Designing a minibinder against a Nudix hydrolase domain

How can a small helical protein grip a surface that mixes charge with grease? This site on a Nudix hydrolase domain-containing protein sets glutamates beside an arginine and exposed leucines, so a binder must accommodate both signs of charge as well as nonpolar side chains.

Target sequence: MSKVVRVGVGVIIKRGNQILLGERIGAHGANTWATPGGHLEFGESIESCAAREVLEETGLTVEDVKQVGFTNDLFEREDKHYITIFVEARCDEGDAQILEPHKCKQWQWFTWDNLPQPLFIPMVNLIEANPTHFNAEI

Starting binder, 78 residues: SIDEELAERLLRKLEAALAEAEATDDEEVKARARRYARVIGRFVARVLERPLSPEARRRLEYLREIVGRIFAATGDTF

Structure prediction before any mutation:
């Protein structure tokens, strides 16, 4: 089987000064904290993918979706390679539901100066590549 | 609009979920289809409250119909 590079979308959902992160289970990066997100599908815009994945995983509806960057992420132990496109989006109301419990254990809101550890590697890479934009402690 | 693009993609996914739910007696598959339909139904109801082109409205209304068919096929009522 040939190895492939996949494209994911990670969605930084903002509510005031907080962002939504979830504890991953069952896949690469298990037991790390990540944004909602998933695979970009053929023919799908990045913004539609972001809104769809957030809706499917949390039940939340996001607005003002804006691309902020991308990361090139190699998961050597899992033999996986992703380009992860990150967007920011806004969601001012509603509670995140755990709609895919085989992939996510919980959702919580965090401020940028108090992010949980460990973070999913693509998010670490994004923050390290853009230190003044995120102003995060990792 | 992003709501219209999202609705179009959700329609295809929901039609696949309906077909799968109709083809099985597996309760976990049916329960997953019901949860998916419930979430999409709330999204559709919200979007239909906005001004829409006649074409966009027809698409959203059809999506709502598929949601209803999933509830009927899985024994749940909305």
């Amino acid at each position: 089987m040939s190895k492939v590079v996949r494209v994911g979308v990670g969605v930084i959902i903002k509510r005031g000064n907080q962002i939504l992160l979830g504890e991953r289970i069952g896949a690469h990066g298990a037991n790390t904290w990540a944004t909602p997100g998933g695979h970009l599908e053929f023919g799908e815009s990045i913004e539609s993918c972001a809104a769809r994945e957030v809706l499917e995983e949390t039940g939340l509806t996001v607005e003002d979706v804006k691309q902020v960057g991308f990361t090139n992420d190699l998961f050597e132990r899992e033999d996986k390679h992703y380009i992860t496109i990150f967007v920011e989006a806004r969601c001012d109301e509603g509670d995140a539901q755990i709609l895919e419990p085989h992939k996510c254990k919980q959702w919580q809101w965090f401020t940028w100066d108090n992010l949980p550890q460990p973070l999913f590697i693509p998010m670490v890479n994004l923050i390290e590549a853009n230190p003044t934009h995120f102003n995060a402690e990792i | 609009s992003i709501d219209e693009e999202l609705a179009e993609r959700l329609l295809r996914k929901l039609e696949a979920a309906l077909a799968e739910a109709e083809a099985t007696d597996d309760e976990e598959v049916k329960a997953r289809a019901r949860r998916y339909a419930r979430v999409i139904g709330r999204f559709v109801a919200r979007v239909l409250e906005r001004p829409l082109s006649p074409e966009a409205r027809r698409r959203l209304e059809y999506l709502r119909e598929i949601v209803g068919r999933i509830f009927a096929a899985t024994g749940d009522t909305f």

All structures and outcomes here are computed, and none has been checked by experiment. Each round alters the working design, the best so far, and is compared with it.

Round 1. What does threonine do in place of Arg9? In the binder's first helix, this arginine forms salt bridges with target Glu41 and Glu44 and hydrogen-bonds to the backbone of target Phe42, but lies near the positive target Arg52.

Prediction: The replacement is harmless, though not adopted. Thr9 touches only target Arg52, and binder Glu5 loses a backbone hydrogen bond. Relief from charge repulsion may offset the losses.

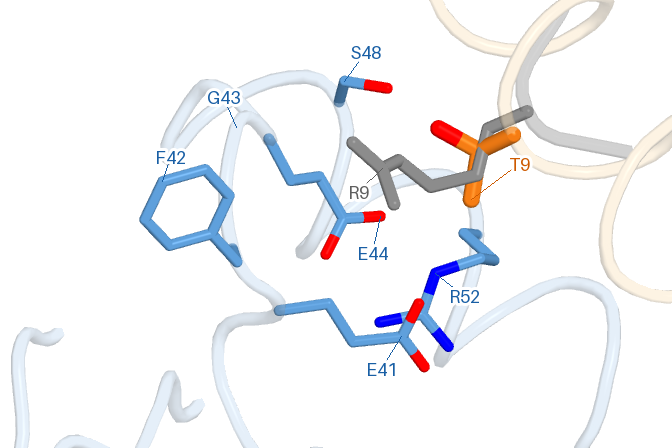
Arg9 to threonine near target Glu41, Glu44 and Arg52, with the old side chain gray, the new one orange and target residues blue. Throughout, dashed lines are the polar contacts of just the one model drawn; only those that persist from model to model count as bonds in the text.

Round 2. How does valine fare in place of Lys13, a first-helix residue that pairs with target Glu41 and rests against target Arg52?

Prediction: It scores far below the working design and is dropped. No reliable binding arrangement emerges. Short, uncharged valine cannot form the salt bridge, which may anchor this helix.

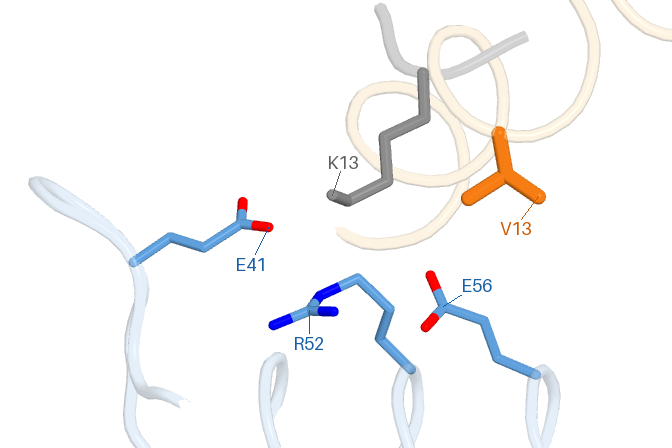
Lys13 to valine, with target Glu41, Arg52 and Glu56.

Round 3. What follows from asparagine in place of Tyr36 and glutamine in place of Arg46? These second-helix residues hydrogen-bond to target Glu56 and Thr61, respectively.

Prediction: The pair is expected to hurt and is discarded. The binder shifts, Asn36 has no lasting contact, and Gln46 only grazes target Thr61. Shorter reach could explain this, but the blame cannot be divided.

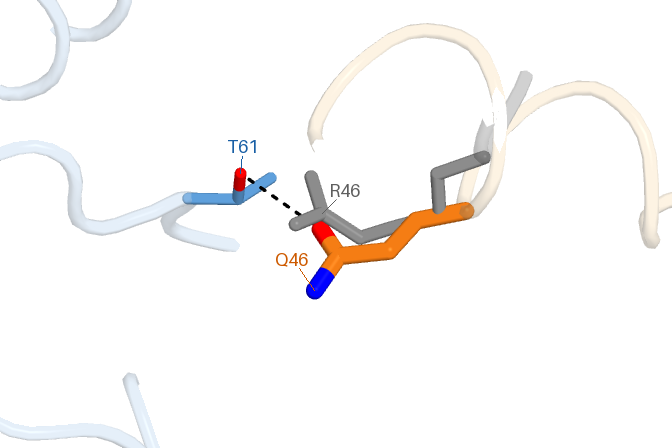
Arg46 to glutamine, with target Thr61.

Round 4. What about aspartate in place of Glu5? This first-helix glutamate hydrogen-bonds to target Ser45, including its backbone, and touches target Ser48.

Prediction: Binding is predicted to weaken, so Glu5 stays. Asp5 makes no steady contact, and binder Ile2 leaves target Glu47. With the charge unchanged, the missing methylene probably matters.

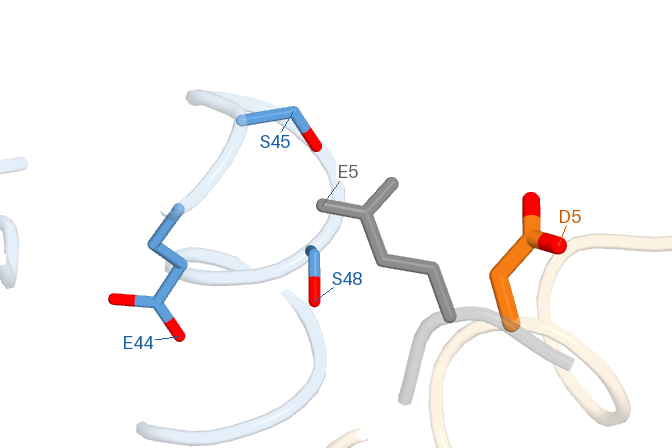
Glu5 to aspartate, with target Glu44, Ser45 and Ser48.

Round 5. What happens with lysine in place of Arg9, the partner of target Glu41, Glu44 and Phe42?

Prediction: It scores about level, and arginine remains. Lys9 keeps the salt bridge to target Glu41 but loses the Glu44 bridge and the backbone hydrogen bond, suggesting that these are dispensable here.

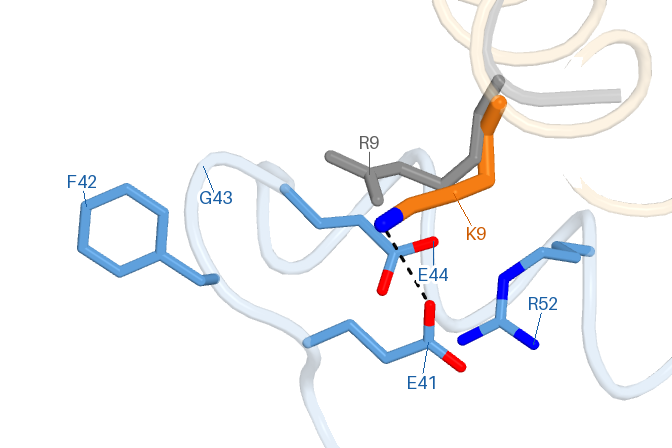
Arg9 to lysine, with target Glu41, Phe42, Glu44 and Arg52.

Round 6. Consider alanine in place of Ile2, which lies against target Glu47, and arginine in place of Lys13, which pairs with target Glu41. What results?

Prediction: Together they are harmful and are rejected. Ala2 loses contact, while Arg13 bridges to both target Glu41 and Glu56, still close to target Arg52. Lost packing may outweigh the added bridge, though neither replacement is tested alone.

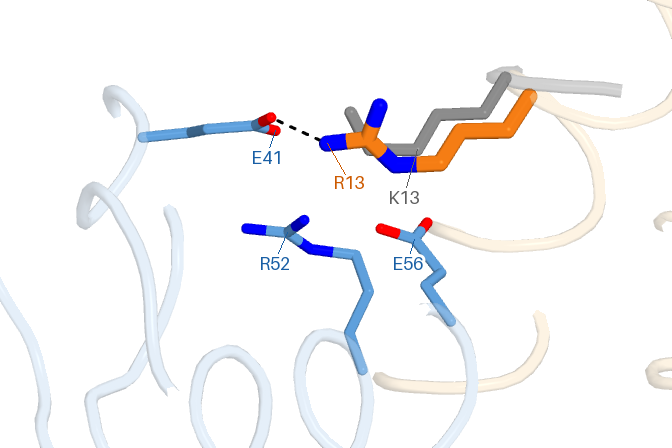
Lys13 to arginine, with target Glu41, Arg52 and Glu56.

Round 7. How does isoleucine compare in place of Phe43, whose ring extends from the second helix onto target Leu55?

Prediction: It scores below phenylalanine, which is retained. Ile43 touches target Leu55 and Gly59, and binder Ser1 gains a backbone hydrogen bond to target Glu63. However, binder Ile2 and Val39 lose contact with target Glu47 and Leu55, respectively, so the ring may seat the binder better.

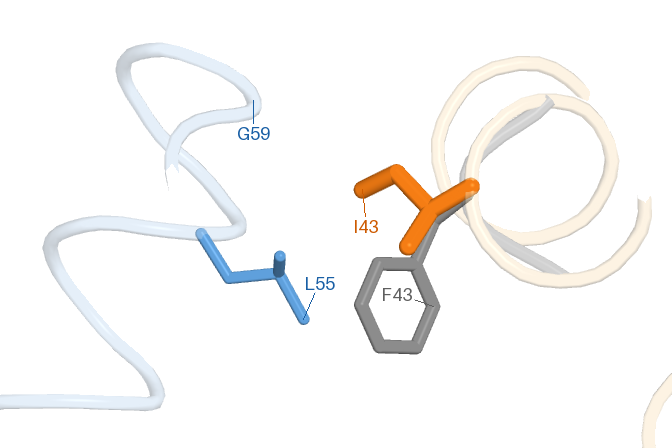
Phe43 to isoleucine, the old binder laid onto the new pose, with target Leu55 and Gly59.

Round 8. What is the effect of lysine in place of Arg42, a second-helix residue that just brushes target Gln97?

Prediction: The effect is neutral, and the working design stands. Lys42 makes no persistent contact, but there was apparently little to lose.

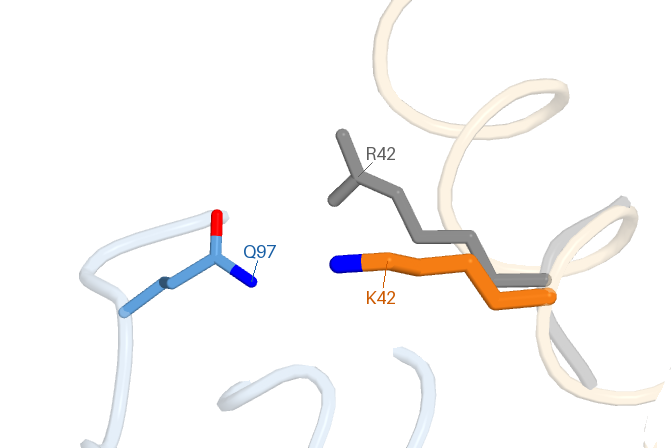
Arg42 to lysine, with target Gln97.

Round 9. What comes of isoleucine in place of Arg46, the hydrogen-bond partner of target Thr61?

Prediction: This is expected to help, and it joins the working design. Ile46 nestles against target Thr61, which binder Phe43 now reaches too. Threonine carries a methyl as well as a hydroxyl, and nonpolar packing may suit it better than a bond from a flexible arginine.

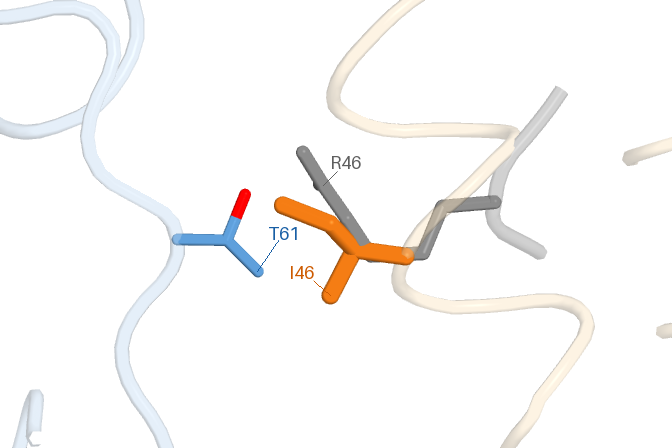
Arg46 to isoleucine, with target Thr61.

Round 10. What if proline goes in place of Arg9, which bridges target Glu41 and Glu44, and leucine in place of Phe71, a third-helix residue without steady target contact?

Prediction: The combination is very harmful and is abandoned. Pro9 touches only target Arg52, Leu71 remains out of contact, and binder Glu5, Tyr36 and Ile46 all lose interactions. Proline probably distorts the first helix, although Leu71 could also contribute.

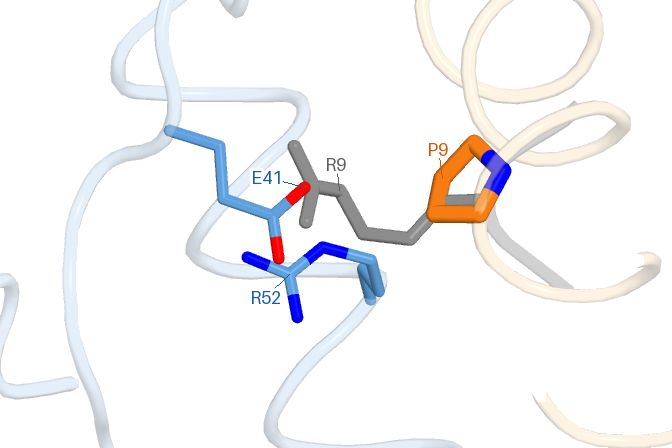
Arg9 to proline, the old binder laid onto the new pose, with target Glu41 and Arg52.

Round 11. Take threonine in place of Ile46, which rests on target Thr61, and glutamate in place of Arg50, a loop residue hydrogen-bonded to the backbone of target Val62. How do they score?

Prediction: They fall below the working design and are set aside. Neither new residue holds a target contact. Threonine offers less nonpolar surface and glutamate cannot donate arginine's hydrogen bond, so either could be responsible.

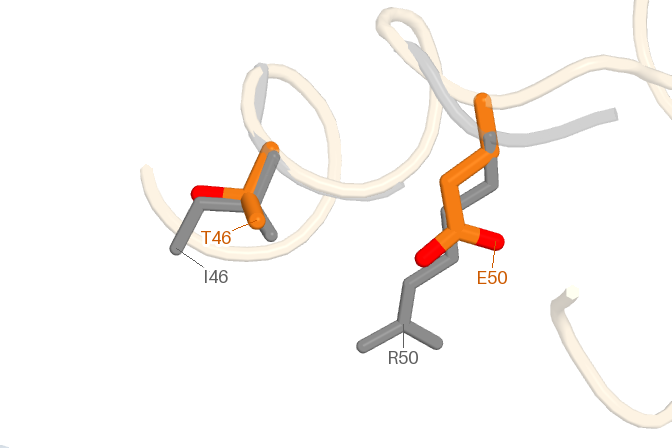
Ile46 to threonine and Arg50 to glutamate, the old binder laid onto the new pose, with no target residue close enough to draw.

Round 12. What about lysine in place of Arg9, beside target Glu41 and Glu44, with serine in place of Arg50, which reaches target Val62?

Prediction: Weaker binding is expected, so neither is kept. Lys9 still bridges to target Glu41, but Ser50 loses contact and binder Ile46 leaves target Thr61. Since Lys9 alone was harmless on the starting design, suspicion falls on losing Arg50.

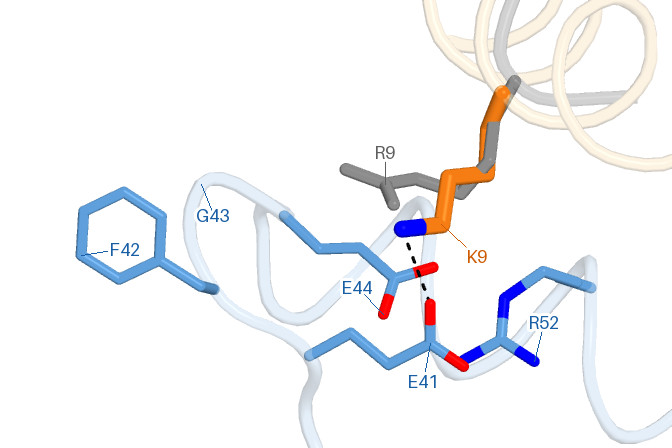
Arg9 to lysine, with target Glu41, Glu44 and Arg52.

Round 13. How does leucine do in place of Arg9, amid target Glu41, Glu44 and Arg52?

Prediction: It scores far lower and is dropped. Leu9 touches target Glu44 and Arg52 without salt bridges. Lost charge is an incomplete explanation, since threonine was tolerated on the starting design. This polar pocket may disfavor a bulky nonpolar group.

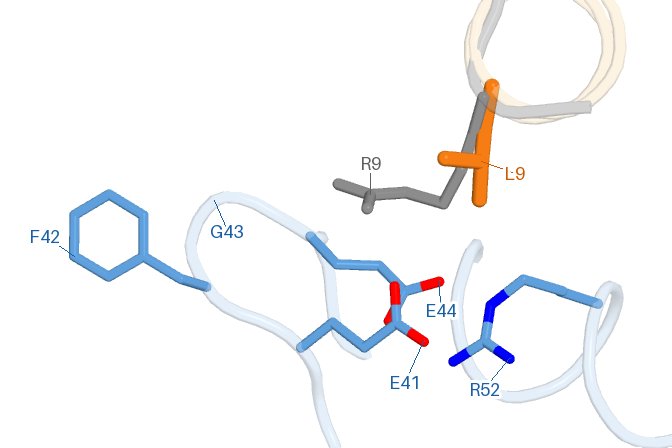
Arg9 to leucine, with target Glu41, Glu44 and Arg52.

Round 14. In the second helix, what follows from leucine in place of Val39, which touches target Leu55 and Leu99, and glycine in place of Glu49, which has no steady target contact?

Prediction: Binding is predicted to strengthen greatly, and both are carried forward. Leu39 meets the same leucines, and Gly49 makes no contact. The longer side chain may fill this greasy patch better, or glycine may ease the turn out of the helix; their effects are not separated.

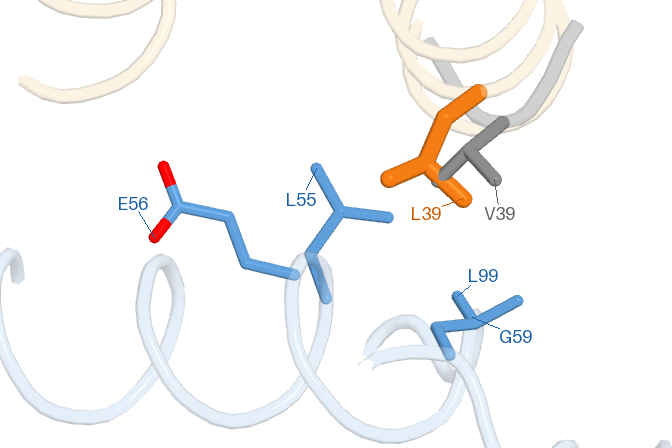
Val39 to leucine, with target Leu55, Glu56, Gly59 and Leu99.

Round 15. What results from alanine in place of Glu5, hydrogen-bonded to target Ser45, and tyrosine in place of Phe43, lying on target Leu55 and Thr61?

Prediction: The pair is expected to hurt and is not retained. Ala5 only skims target Ser45 and Ser48, while Tyr43 keeps the ring's contacts. Binder Arg50 trades its bond to target Val62 for a salt bridge with target Glu63. Losing Glu5's hydrogen bonds is a plausible cause, echoing round 4, but tyrosine is not cleared.

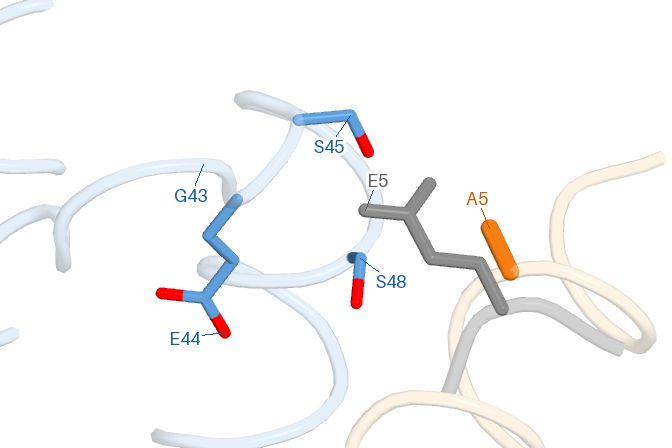
Glu5 to alanine, with target Glu44, Ser45 and Ser48.

Round 16. What does histidine do in place of Tyr62, a third-helix residue with no lasting target contact?

Prediction: It is harmful, and tyrosine stays. His62 makes no contact either, yet binder Arg50 loses its bond to target Val62. The effect is probably indirect, perhaps through the loop's position.

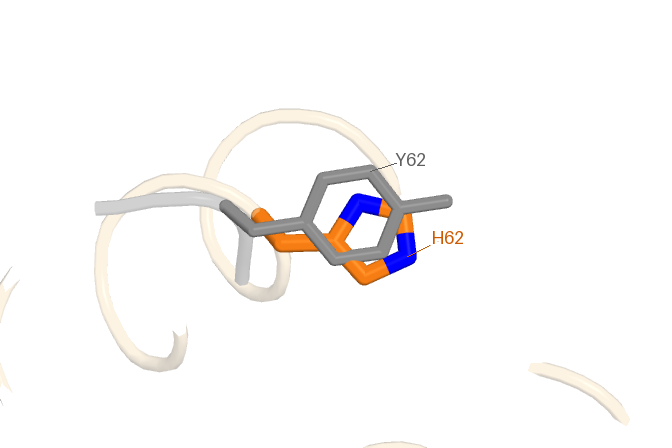
Tyr62 to histidine, with no target residue close enough to draw.

Round 17. And what of arginine in place of Ile66, also in the third helix and without steady target contact?

Prediction: It scores above the working design and is adopted. Arg66 forms no stable contact with the target, so the contacts do not explain the gain.

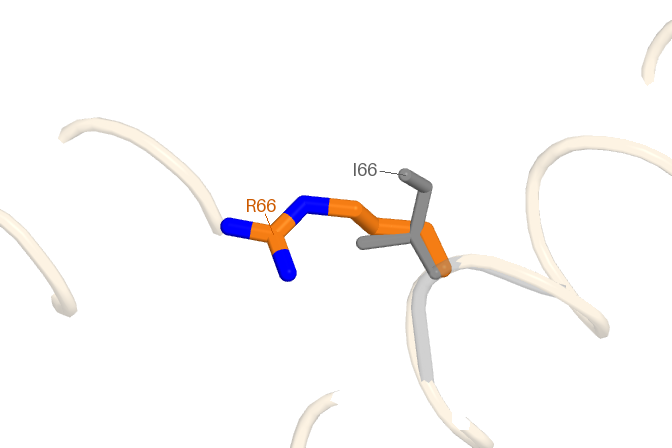
Ile66 to arginine, with no target residue close enough to draw.

Round 18. What happens with phenylalanine in place of Arg9, which bridges target Glu41 and Glu44, and proline in place of Leu39, which touches target Leu55 and Leu99?

Prediction: Much weaker binding is expected, and both are rejected. Phe9 lies against target Glu41 and Arg52 without salt bridges, Pro39 keeps only target Leu99, and binder Lys13 loses its contacts. A ring in the polar pocket and a proline within a helix are both plausible causes.

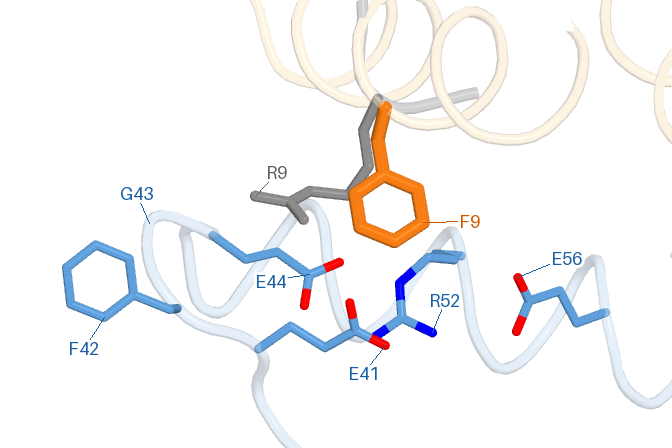
Arg9 to phenylalanine, with target Glu41, Glu44, Arg52 and Glu56.

The best design overall comes from round 17. It carries Leu39, Ile46, Gly49 and Arg66, scores far above the start, and has a confidently predicted interface.

Final binder: SIDEELAERLLRKLEAALAEAEATDDEEVKARARRYARLIGRFVAIVLGRPLSPEARRRLEYLRERVGRIFAATGDTF

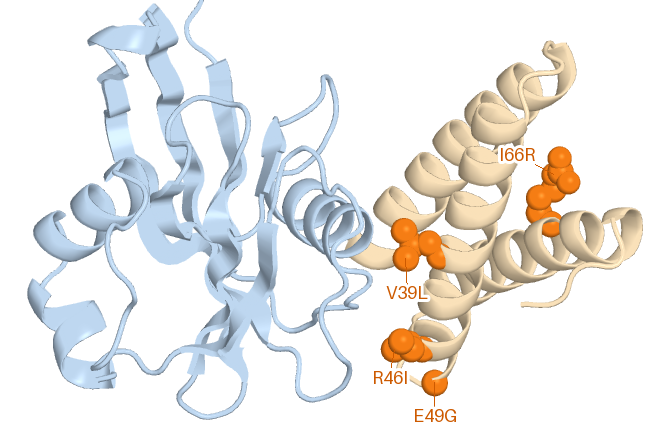
The final complex, with the target pale blue, the binder pale orange and side chains that differ from the start as orange spheres.

What does this target want? On its polar side, the predictions favor binder Glu5, long enough to reach target Ser45, and Lys13 paired with target Glu41. Binder position 9 accepts arginine or lysine, and tolerated threonine in the starting design. On the nonpolar side, they favor binder Leu39, Phe43 and Ile46 across target Leu99, Leu55 and Thr61. With less direct evidence, they favor keeping binder Ile2 against target Glu47, Tyr36 bonded to target Glu56, and Arg50 reaching target Val62 and Glu63. They argue against shortening the polar anchors, putting bulky nonpolar groups at binder position 9, placing proline in the contact helices, or assuming that a residue outside the interface, such as binder Tyr62, is free to change.